# Designing a minibinder against Acinetobacter TonB

The target was the energy transducer TonB from Acinetobacter.

Target sequence: MLKNLIIFTLFFSLIGCATTKNEIFLDRILGLKTKSILYNGKEYNYIDKGGISFNPWLQLPTIKYDHTLLGNKSSSLIALILIDTEGKVEKVEIVKSSGFTEIDNATIEQVVNTAKSKVWTIKGKPIRFATYQKFVFYPF

Starting binder sequence: MQQYALIFQLSPDDLDGKKAALRLPKDFPKEYLEKIPEYRKENDPDFEYFKKEFEKVYDEYYNN

Here is the predicted structure of the unmutated complex.
Amino acid sequence: MLKNLIIFTLFFSLIGCATTKNEIFLDRILGLKTKSILYNGKEYNYIDKGGISFNPWLQLPTIKYDHTLLGNKSSSLIALILIDTEGKVEKVEIVKSSGFTEIDNATIEQVVNTAKSKVWTIKGKPIRFATYQKFVFYPF
Amino acid sequence: MQQYALIFQLSPDDLDGKKAALRLPKDFPKEYLEKIPEYRKENDPDFEYFKKEFEKVYDEYYNN
């Protein structure tokens, strides 16, 4: 109990110590559970739980779309975004389509062109990582 | 006419996004952002959760 409280307290306090403006130091976050996926023979890490506490973006994607394509209903897509060791978006994989090819393609292109991630490291070594992002499109 | 998408960071174990993190740029159009809660109220069964998260993020971005 006391050991778990100390770890939780250090985890909360170390969120500020485990990230800077440009970097996320994954090995400084105690108790964090990570997993990996393979994509084209390369390993990408991700945070299994609690990852939404860590904003990965140095520059947030800017996604513009033609809302008149939607008629009168909102839509969304889910993307798995693969980020290289330099914080560059390497691949955008559509996990769940918006239902509109033009919006899906525009989202992929604009994530690649406008987003930049913080660099994630383990013991000073940059790593590849993955993040799931949902993009929501309203018809107004 | 072009509009801006909202962006939510998801957890891998919650792709339905029940506890997603809204990622909002500082220059997101305020007038557009203000229309979203009313649309979701009429069209989204999880409106109460969204409203609380949205109001929190809105206050942090526009009232600080």
């Amino acid at each position: 109990m006391l050991k778990n409280l100390i770890i939780f307290t250090l985890f909360f306090s170390l969120i500020g110590c485990a990230t800077t403006k440009n970097e996320i130091f994954l090995d400084r976050i105690l108790g964090l559970k990570t997993k990996s996926i393979l994509y084209n023979g390369k390993e990408y890490n991700y945070i299994d739980k609690g990852g939404i506490s860590f904003n990965p973006w140095l520059q947030l994607p800017t996604i513009k779309y033609d809302h008149t394509l939607l008629g009168n209903k909102s839509s969304s897509l889910i993307a798995l975004i693969l980020i290289d060791t330099e914080g560059k978006v390497e691949k955008v994989e559509i996990v769940k389509s918006s239902g509109f090819t033009e919006i899906d393609n525009a989202t992929i292109e604009q994530v690649v062109n406008t987003a930049k991630s913080k660099v994630w490291t383990i013991k000073g070594k940059p790593i590849r990582f993955a993040t799931y992002q949902k993009f929501v499109f309203y018809p107004f | 006419m072009q509009q801006y998408a909202l962006i939510f960071q998801l957890s891998p174990d919650d792709l339905d996004g029940k506890k997603a993190a809204l990622r909002l740029p500082k220059d997101f159009p305020k007038e557009y952002l203000e229309k979203i809660p009313e649309y979701r109220k009429e069209n989204d069964p999880d409106f109460e959760y969204f409203k609380k998260e949205f109001e929190k993020v809105y206050d942090e971005y526009y009232n600080n």

All structures and binding effects described here were predicted by a model, and experiments might show something different.

## The binder's strand and its flanking contacts

The first variant was L10I/Y32R. Binder L10, just past the strand, lay against target I78, Y132 and K134, while Y32, in the first helix, hydrogen-bonded to target Y65 and touched Y138 and F140. The pair was predicted to strengthen binding and was carried forward. I10 added target Q133, and R32 kept the Y65 bond while trading ring packing for a hydrogen bond to the target's F140 backbone. Either a better-fitting branched side chain or the new polar contact could have been responsible.

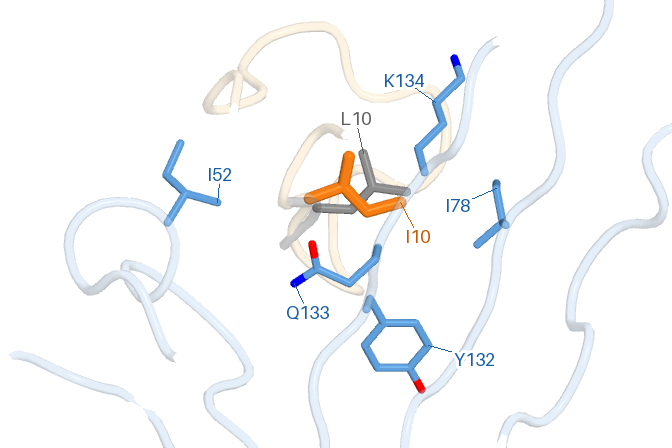
L10I, with the old side chain in gray, the new one in orange, and target I52, I78, Y132, Q133 and K134 in blue. Throughout, dashed lines are the polar contacts of just the one model drawn; the text counts only contacts that most of the models share.

In Q2L/L22I/E53L, only the binder's Q2 had steady target contacts, with K64 and Y65. Predicted binding was essentially unchanged, and the edits were dropped. L2 also reached target D66, with no evident benefit, and the other two positions stayed off the interface.

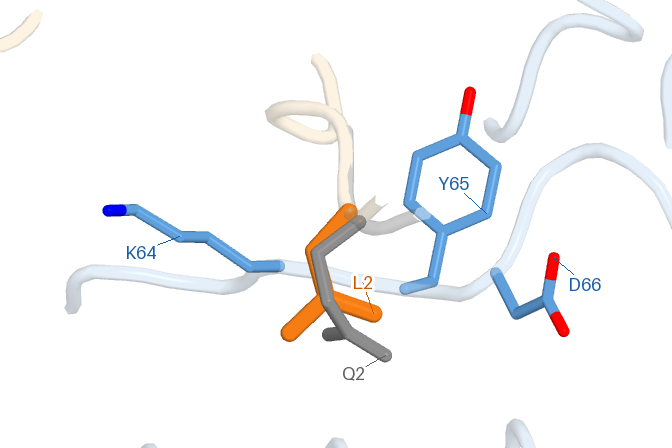
Q2L beside target K64, Y65 and D66.

I10K/R23H replaced the binder's isoleucine against target I78 and Y132 to K134, along with a loop arginine that bonded to the target's I52 backbone and touched N55 and L60. This variant was predicted to weaken binding and was discarded. K10 lost target I78 and Q133; H23 gained target W57 but lost the hydrogen bond. A positive charge probably suited the partly nonpolar patch beside target K134 poorly, although the histidine may have contributed.

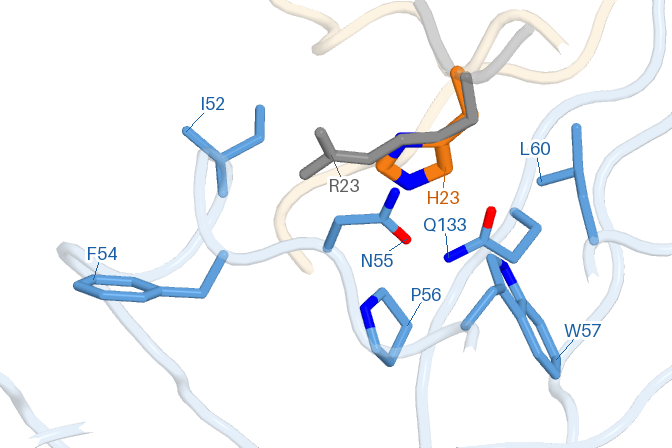
R23H near target I52, N55, W57 and L60.

## The binder's loops and first helix

A20S/A21F/R40Y changed two loop alanines that only grazed target I52, and a helix arginine that both touched and hydrogen-bonded to target Y138. Binding was predicted to weaken, so the edits were left behind. Yet F21 packed against target I52 and S53, and Y40 kept both interactions with Y138. Elsewhere, hydrogen bonds shifted and binder L15 left target Y132, suggesting a disturbed loop, but no single edit could be blamed.

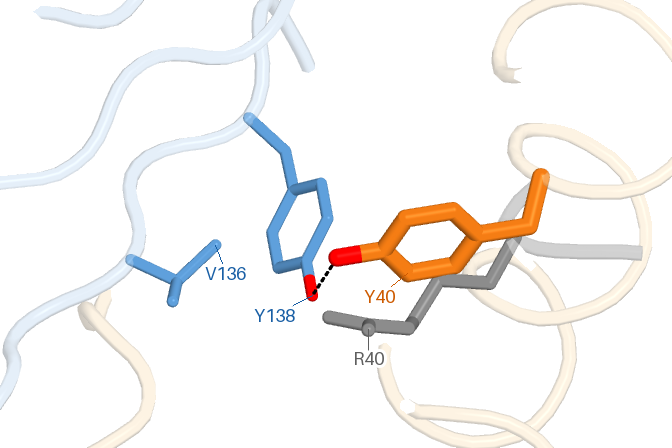
R40Y beside target V136 and Y138.

Next came Q2E/S11D/A20S. Binder Q2 rested on target K64 and Y65, S11 bonded to the target's D48 backbone, and A20 brushed target I52. The model predicted little difference in binding, and the best design so far stood. D11 bonded instead to the target backbone at G50, G51 and I52, while E2 lost target Y65. The new bonds may merely have repaid the cost of stripping water from a carboxylate.

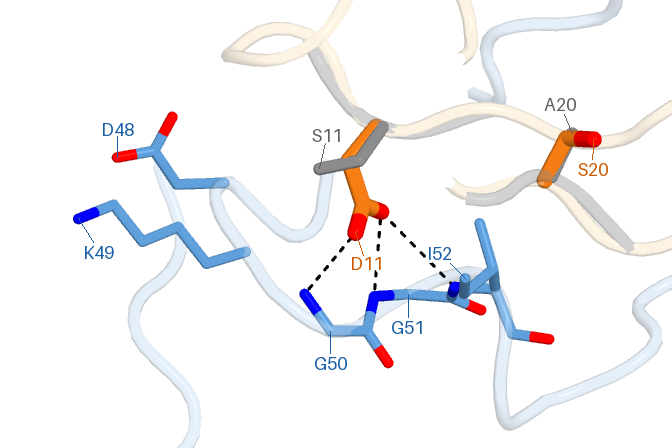
S11D and A20S alongside target D48 through I52.

Q2L/A21V/P37Y altered the glutamine on target K64 and Y65, an alanine at the fringe of target I52, and a helix proline without a steady partner. It was predicted to strengthen binding and became the best design so far. L2 added target D66, V21 settled against target I52, and Y37 made no lasting contact. Because Q2L had appeared in a neutral variant, likelier explanations were valine's nonpolar packing or a helix steadied by losing proline.

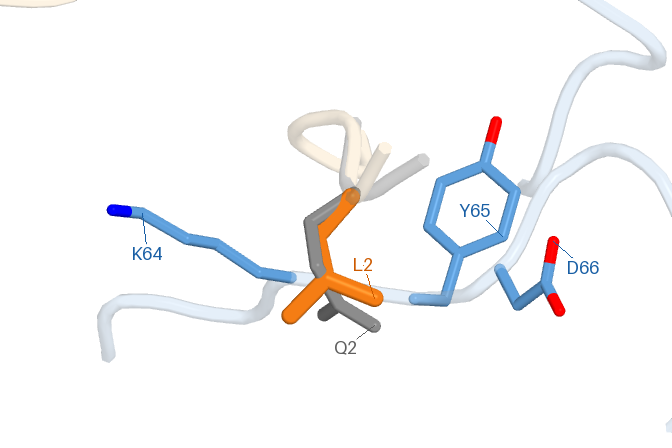
Q2L with target residues K64 through D66.

A20Q/L24A edited loop residues in marginal contact with target I52 and L60, respectively. It was predicted to leave binding much as it was, and was not kept. Q20 only skimmed target K134 and A24 remained at the edge of L60, so both positions were probably too peripheral to matter much.

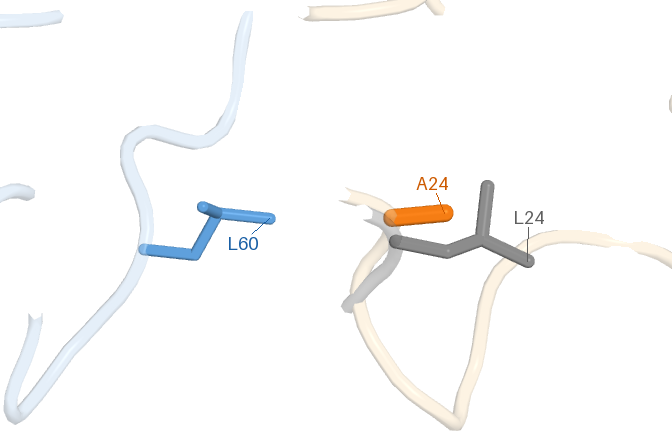
L24A near target L60.

## The binder's second helix

F54Y/Y61V changed two aromatic residues in the binder's second helix, neither in steady contact with TonB. Together the edits were predicted to strengthen binding, and both were retained. The new residues also stayed off the target, and binder I7 lost its contact with target L60. The contacts did not explain the gain; an effect on the binder's own fold was one possibility.

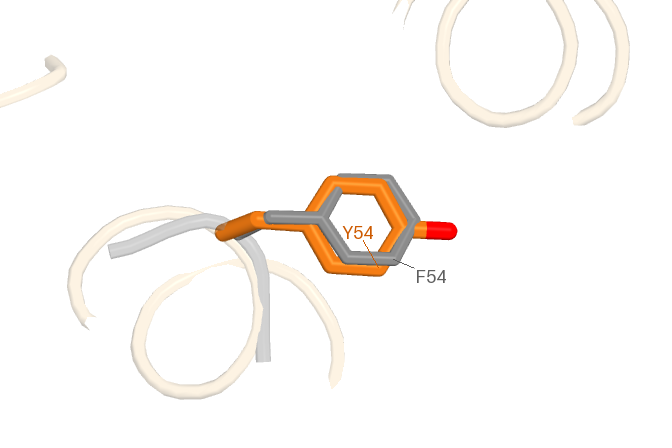
Binder edit F54Y, with no target residue close enough to be drawn.

## The paired strands and their surroundings

A5I/Q9I/I10V acted at both ends of the binder's strand. A5 paired its backbone with target I63 and touched Y65 and F137; Q9 touched target I52 and Q133 and bonded to the target's F54 backbone; I10 lay on target I78, Y132 and K134. The combination was predicted to weaken binding greatly and was rejected. I5 reached target F135 but lost its backbone bond, as did binder Q3 with target Y65. I9 gave up the bond to target F54, and V10 lost I78 and K134. Bulk at position 5 may have pried the backbones apart, compounding the other losses.

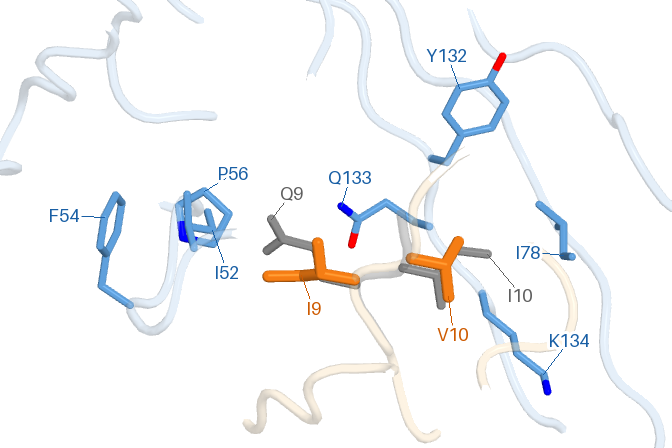
Q9I and I10V among target I52, F54, P56, I78 and Y132 through K134.

A5V/F8Y enlarged that same alanine, along with the phenylalanine that lay on target V136 and paired its backbone with K134. These edits were predicted to weaken binding and were set aside. Both positions kept their backbone bonds and V5 added target F135, but binder Y4 left target T62 and binder R40 lost its hydrogen bond to Y138. Crowding at position 5 or a poorly accommodated hydroxyl at position 8 could have been the cause.

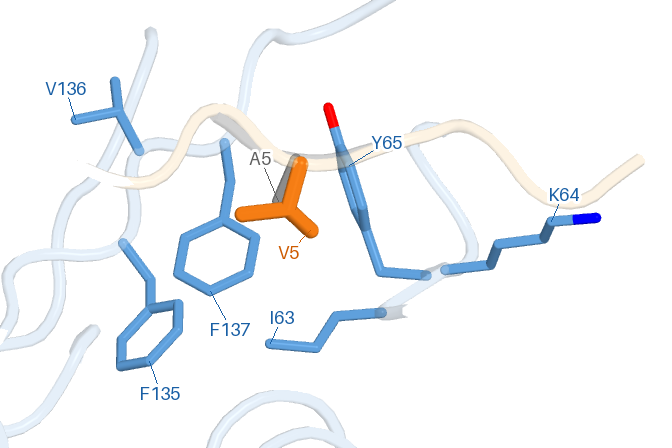
A5V near target I63, Y65, F135 and F137.

K19M/Y39H replaced a loop lysine that scarcely met target I52 and a helix tyrosine resting on target Y138, P139 and F140. Predicted binding hardly moved, and neither edit was adopted. M19 touched target K49, while H39 lost P139 but held Y138 and F140. A smaller ring apparently sufficed against these aromatics.

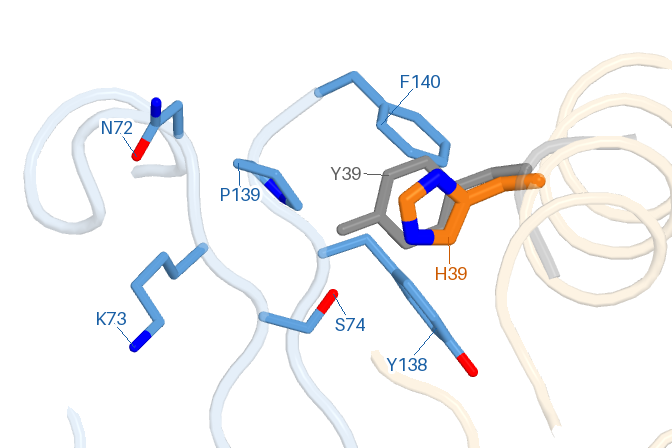
Y39H beside target N72 through S74 and Y138 through F140.

In L6F/I10M, the original leucine touched target Y138 and paired its backbone with V136, and the isoleucine sat on target I78, Y132 and K134. Binding was predicted to weaken sharply, and the variant was dropped. F6 kept the same partners, while M10 exchanged target I78 for Q133. Lysine and valine at position 10 had also lost I78, which suggested that this contact mattered, though the larger ring at position 6 might also have fitted badly.

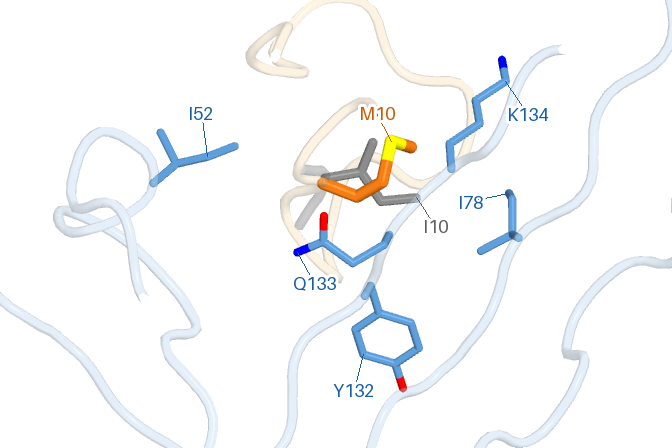
I10M with target I52, I78, Y132, Q133 and K134.

I7L/Q9H changed the strand residue on target P61 and F135, and the glutamine that met target I52, Q133 and the F54 backbone. No appreciable change in binding was predicted, so the best design so far remained. L7 added target Q133. H9 lost the bond to target F54 but formed one with T131 and touched P56, perhaps an even exchange.

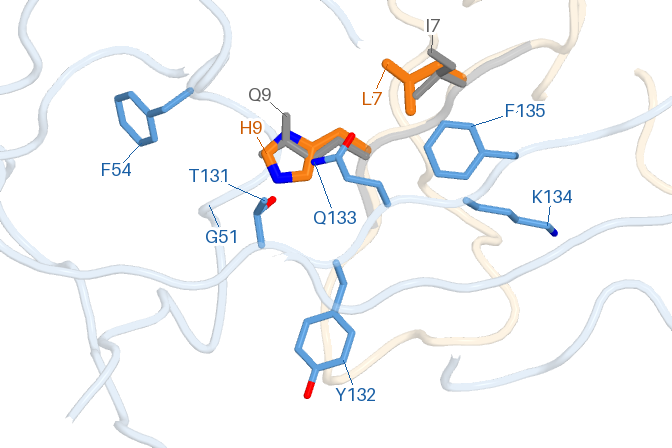
Q9H and I7L near target G51, F54 and T131 through F135.

P25Q/Y39F involved a loop proline against target L60 and the tyrosine on target Y138 to F140. The variant was predicted to bind about equally well and was not carried forward. Both new residues kept the old partners, suggesting that the hydroxyl at binder position 39 contributed little.

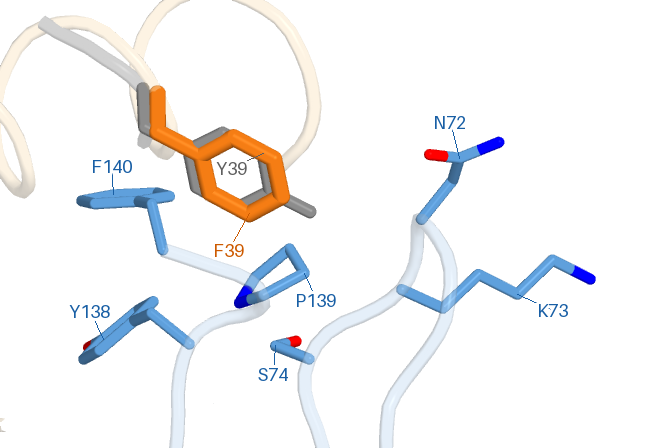
Y39F near target N72 through S74 and Y138 through F140.

## The target surface from K49 to I63

D13E/R23L altered an aspartate touching target K49 and the arginine that bonded to the target's I52 backbone while lying on N55 and L60. Predicted binding stayed level, and the edits were not retained. E13 still met K49, and L23 kept the packing without the hydrogen bond. That bond therefore seemed dispensable, which pointed toward the lysine as the liability in I10K/R23H.

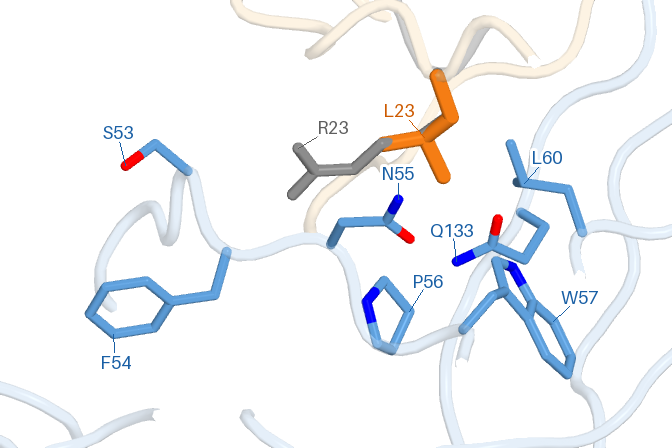
R23L with target N55, P56, W57 and L60.

Q9M/V21I changed two binder residues on target I52, with Q9 also contacting target Q133 and the F54 backbone. The predicted effect on binding was negligible, leaving the best design so far in place. Both replacements kept I52, and M9 gained target P56 while losing Q133 and the hydrogen bond. I9 had made the same contacts, so the large loss with A5I/Q9I/I10V more likely arose at position 5 or 10.

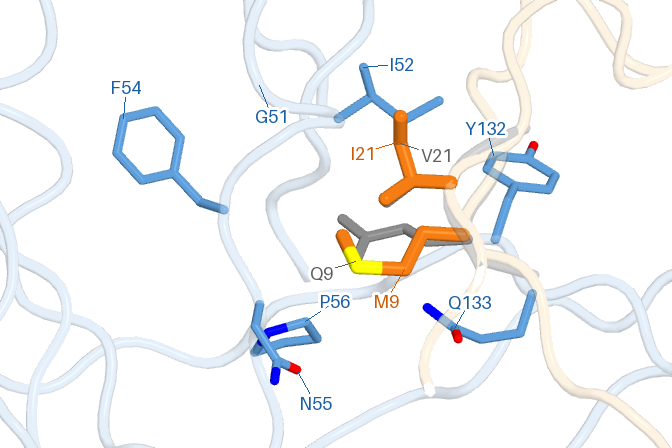
Q9M and V21I around target I52, F54, P56 and Q133.

F8Y/R23I combined edits to the ring on target V136 and the arginine on target I52, N55 and L60. It was predicted to weaken binding severely and was discarded. Y8 kept its partners and I23 kept N55 and L60, but the bond to I52 disappeared. Binder Q9 also lost its bond to target F54, and binder V21 came off I52. Both variants containing F8Y had fared poorly, casting suspicion on the hydroxyl. Isoleucine, which branches closer to the backbone than the tolerated leucine, may also have displaced the loop.

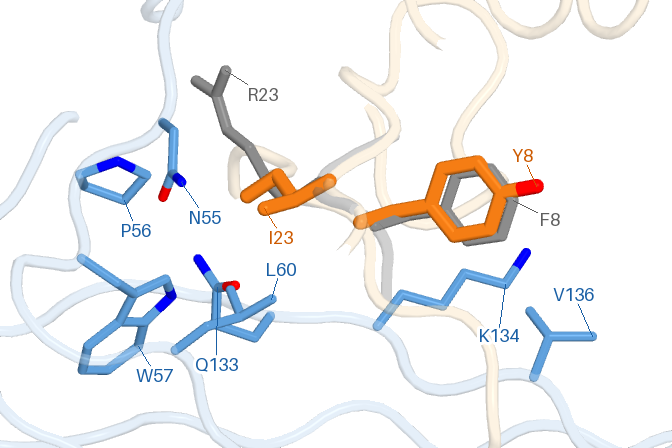
R23I and F8Y with target N55, L60, K134 and V136.

M1S/I7W replaced a terminal methionine that only brushed target H67 and the strand isoleucine on target P61 and F135. Binding was predicted to remain about the same, and the edits were not taken up. S1 made only glancing contacts, whereas W7 added target W57, L60, I63, V111 and Q133, hydrogen-bonding to the last. The wider contact brought no evident gain, perhaps because accommodating the large ring carried its own cost.

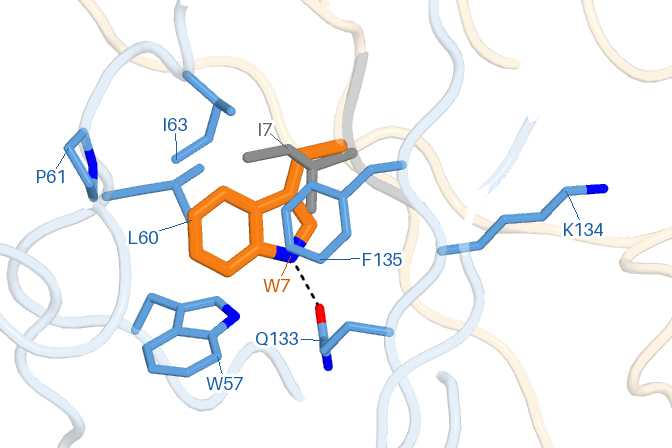
I7W among target W57, L60, P61, I63, Q133 and F135.

## The interface as a whole

The best design overall carried Q2L/L10I/A21V/Y32R/P37Y/F54Y/Y61V. Together these edits were predicted to strengthen binding greatly over the start, and the interface was modelled with confidence.

Final binder sequence: MLQYALIFQISPDDLDGKKAVLRLPKDFPKERLEKIYEYRKENDPDFEYFKKEYEKVYDEVYNN

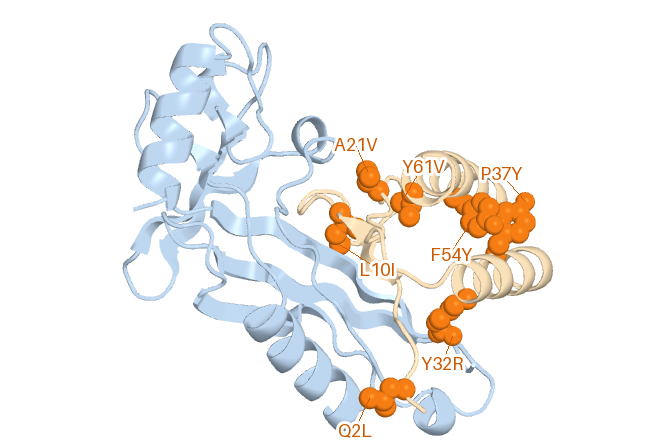
The final complex, with the target in pale blue, the binder in pale orange and side chains that differ from the start as orange spheres.

The predictions favored an extended binder segment whose backbone paired with TonB: positions 3 and 5 with target Y65 and I63, and positions 6, 8 and 10 with target V136, K134 and Y132. Along it they favored a small alanine at 5, leucine at 6, phenylalanine at 8, and an isoleucine at 10 that reached target I78. Around it, the preferred design placed a modest nonpolar residue at 21 against target I52, and met the target's C-terminal aromatics with arginines at 32 and 40 and a ring at 39. Binder positions 7, 9 and 23 accepted some alternatives without predicted gain.

The predictions argued against more bulk at binder position 5 or 6, tyrosine at 8, lysine, valine or methionine at 10, and aromatics at 21 and 40 together. Each preference remained an inference, since the edits always came in groups. Overall, the predictions favored preserving the backbone pairing and its close side-chain fit over simply adding contacts.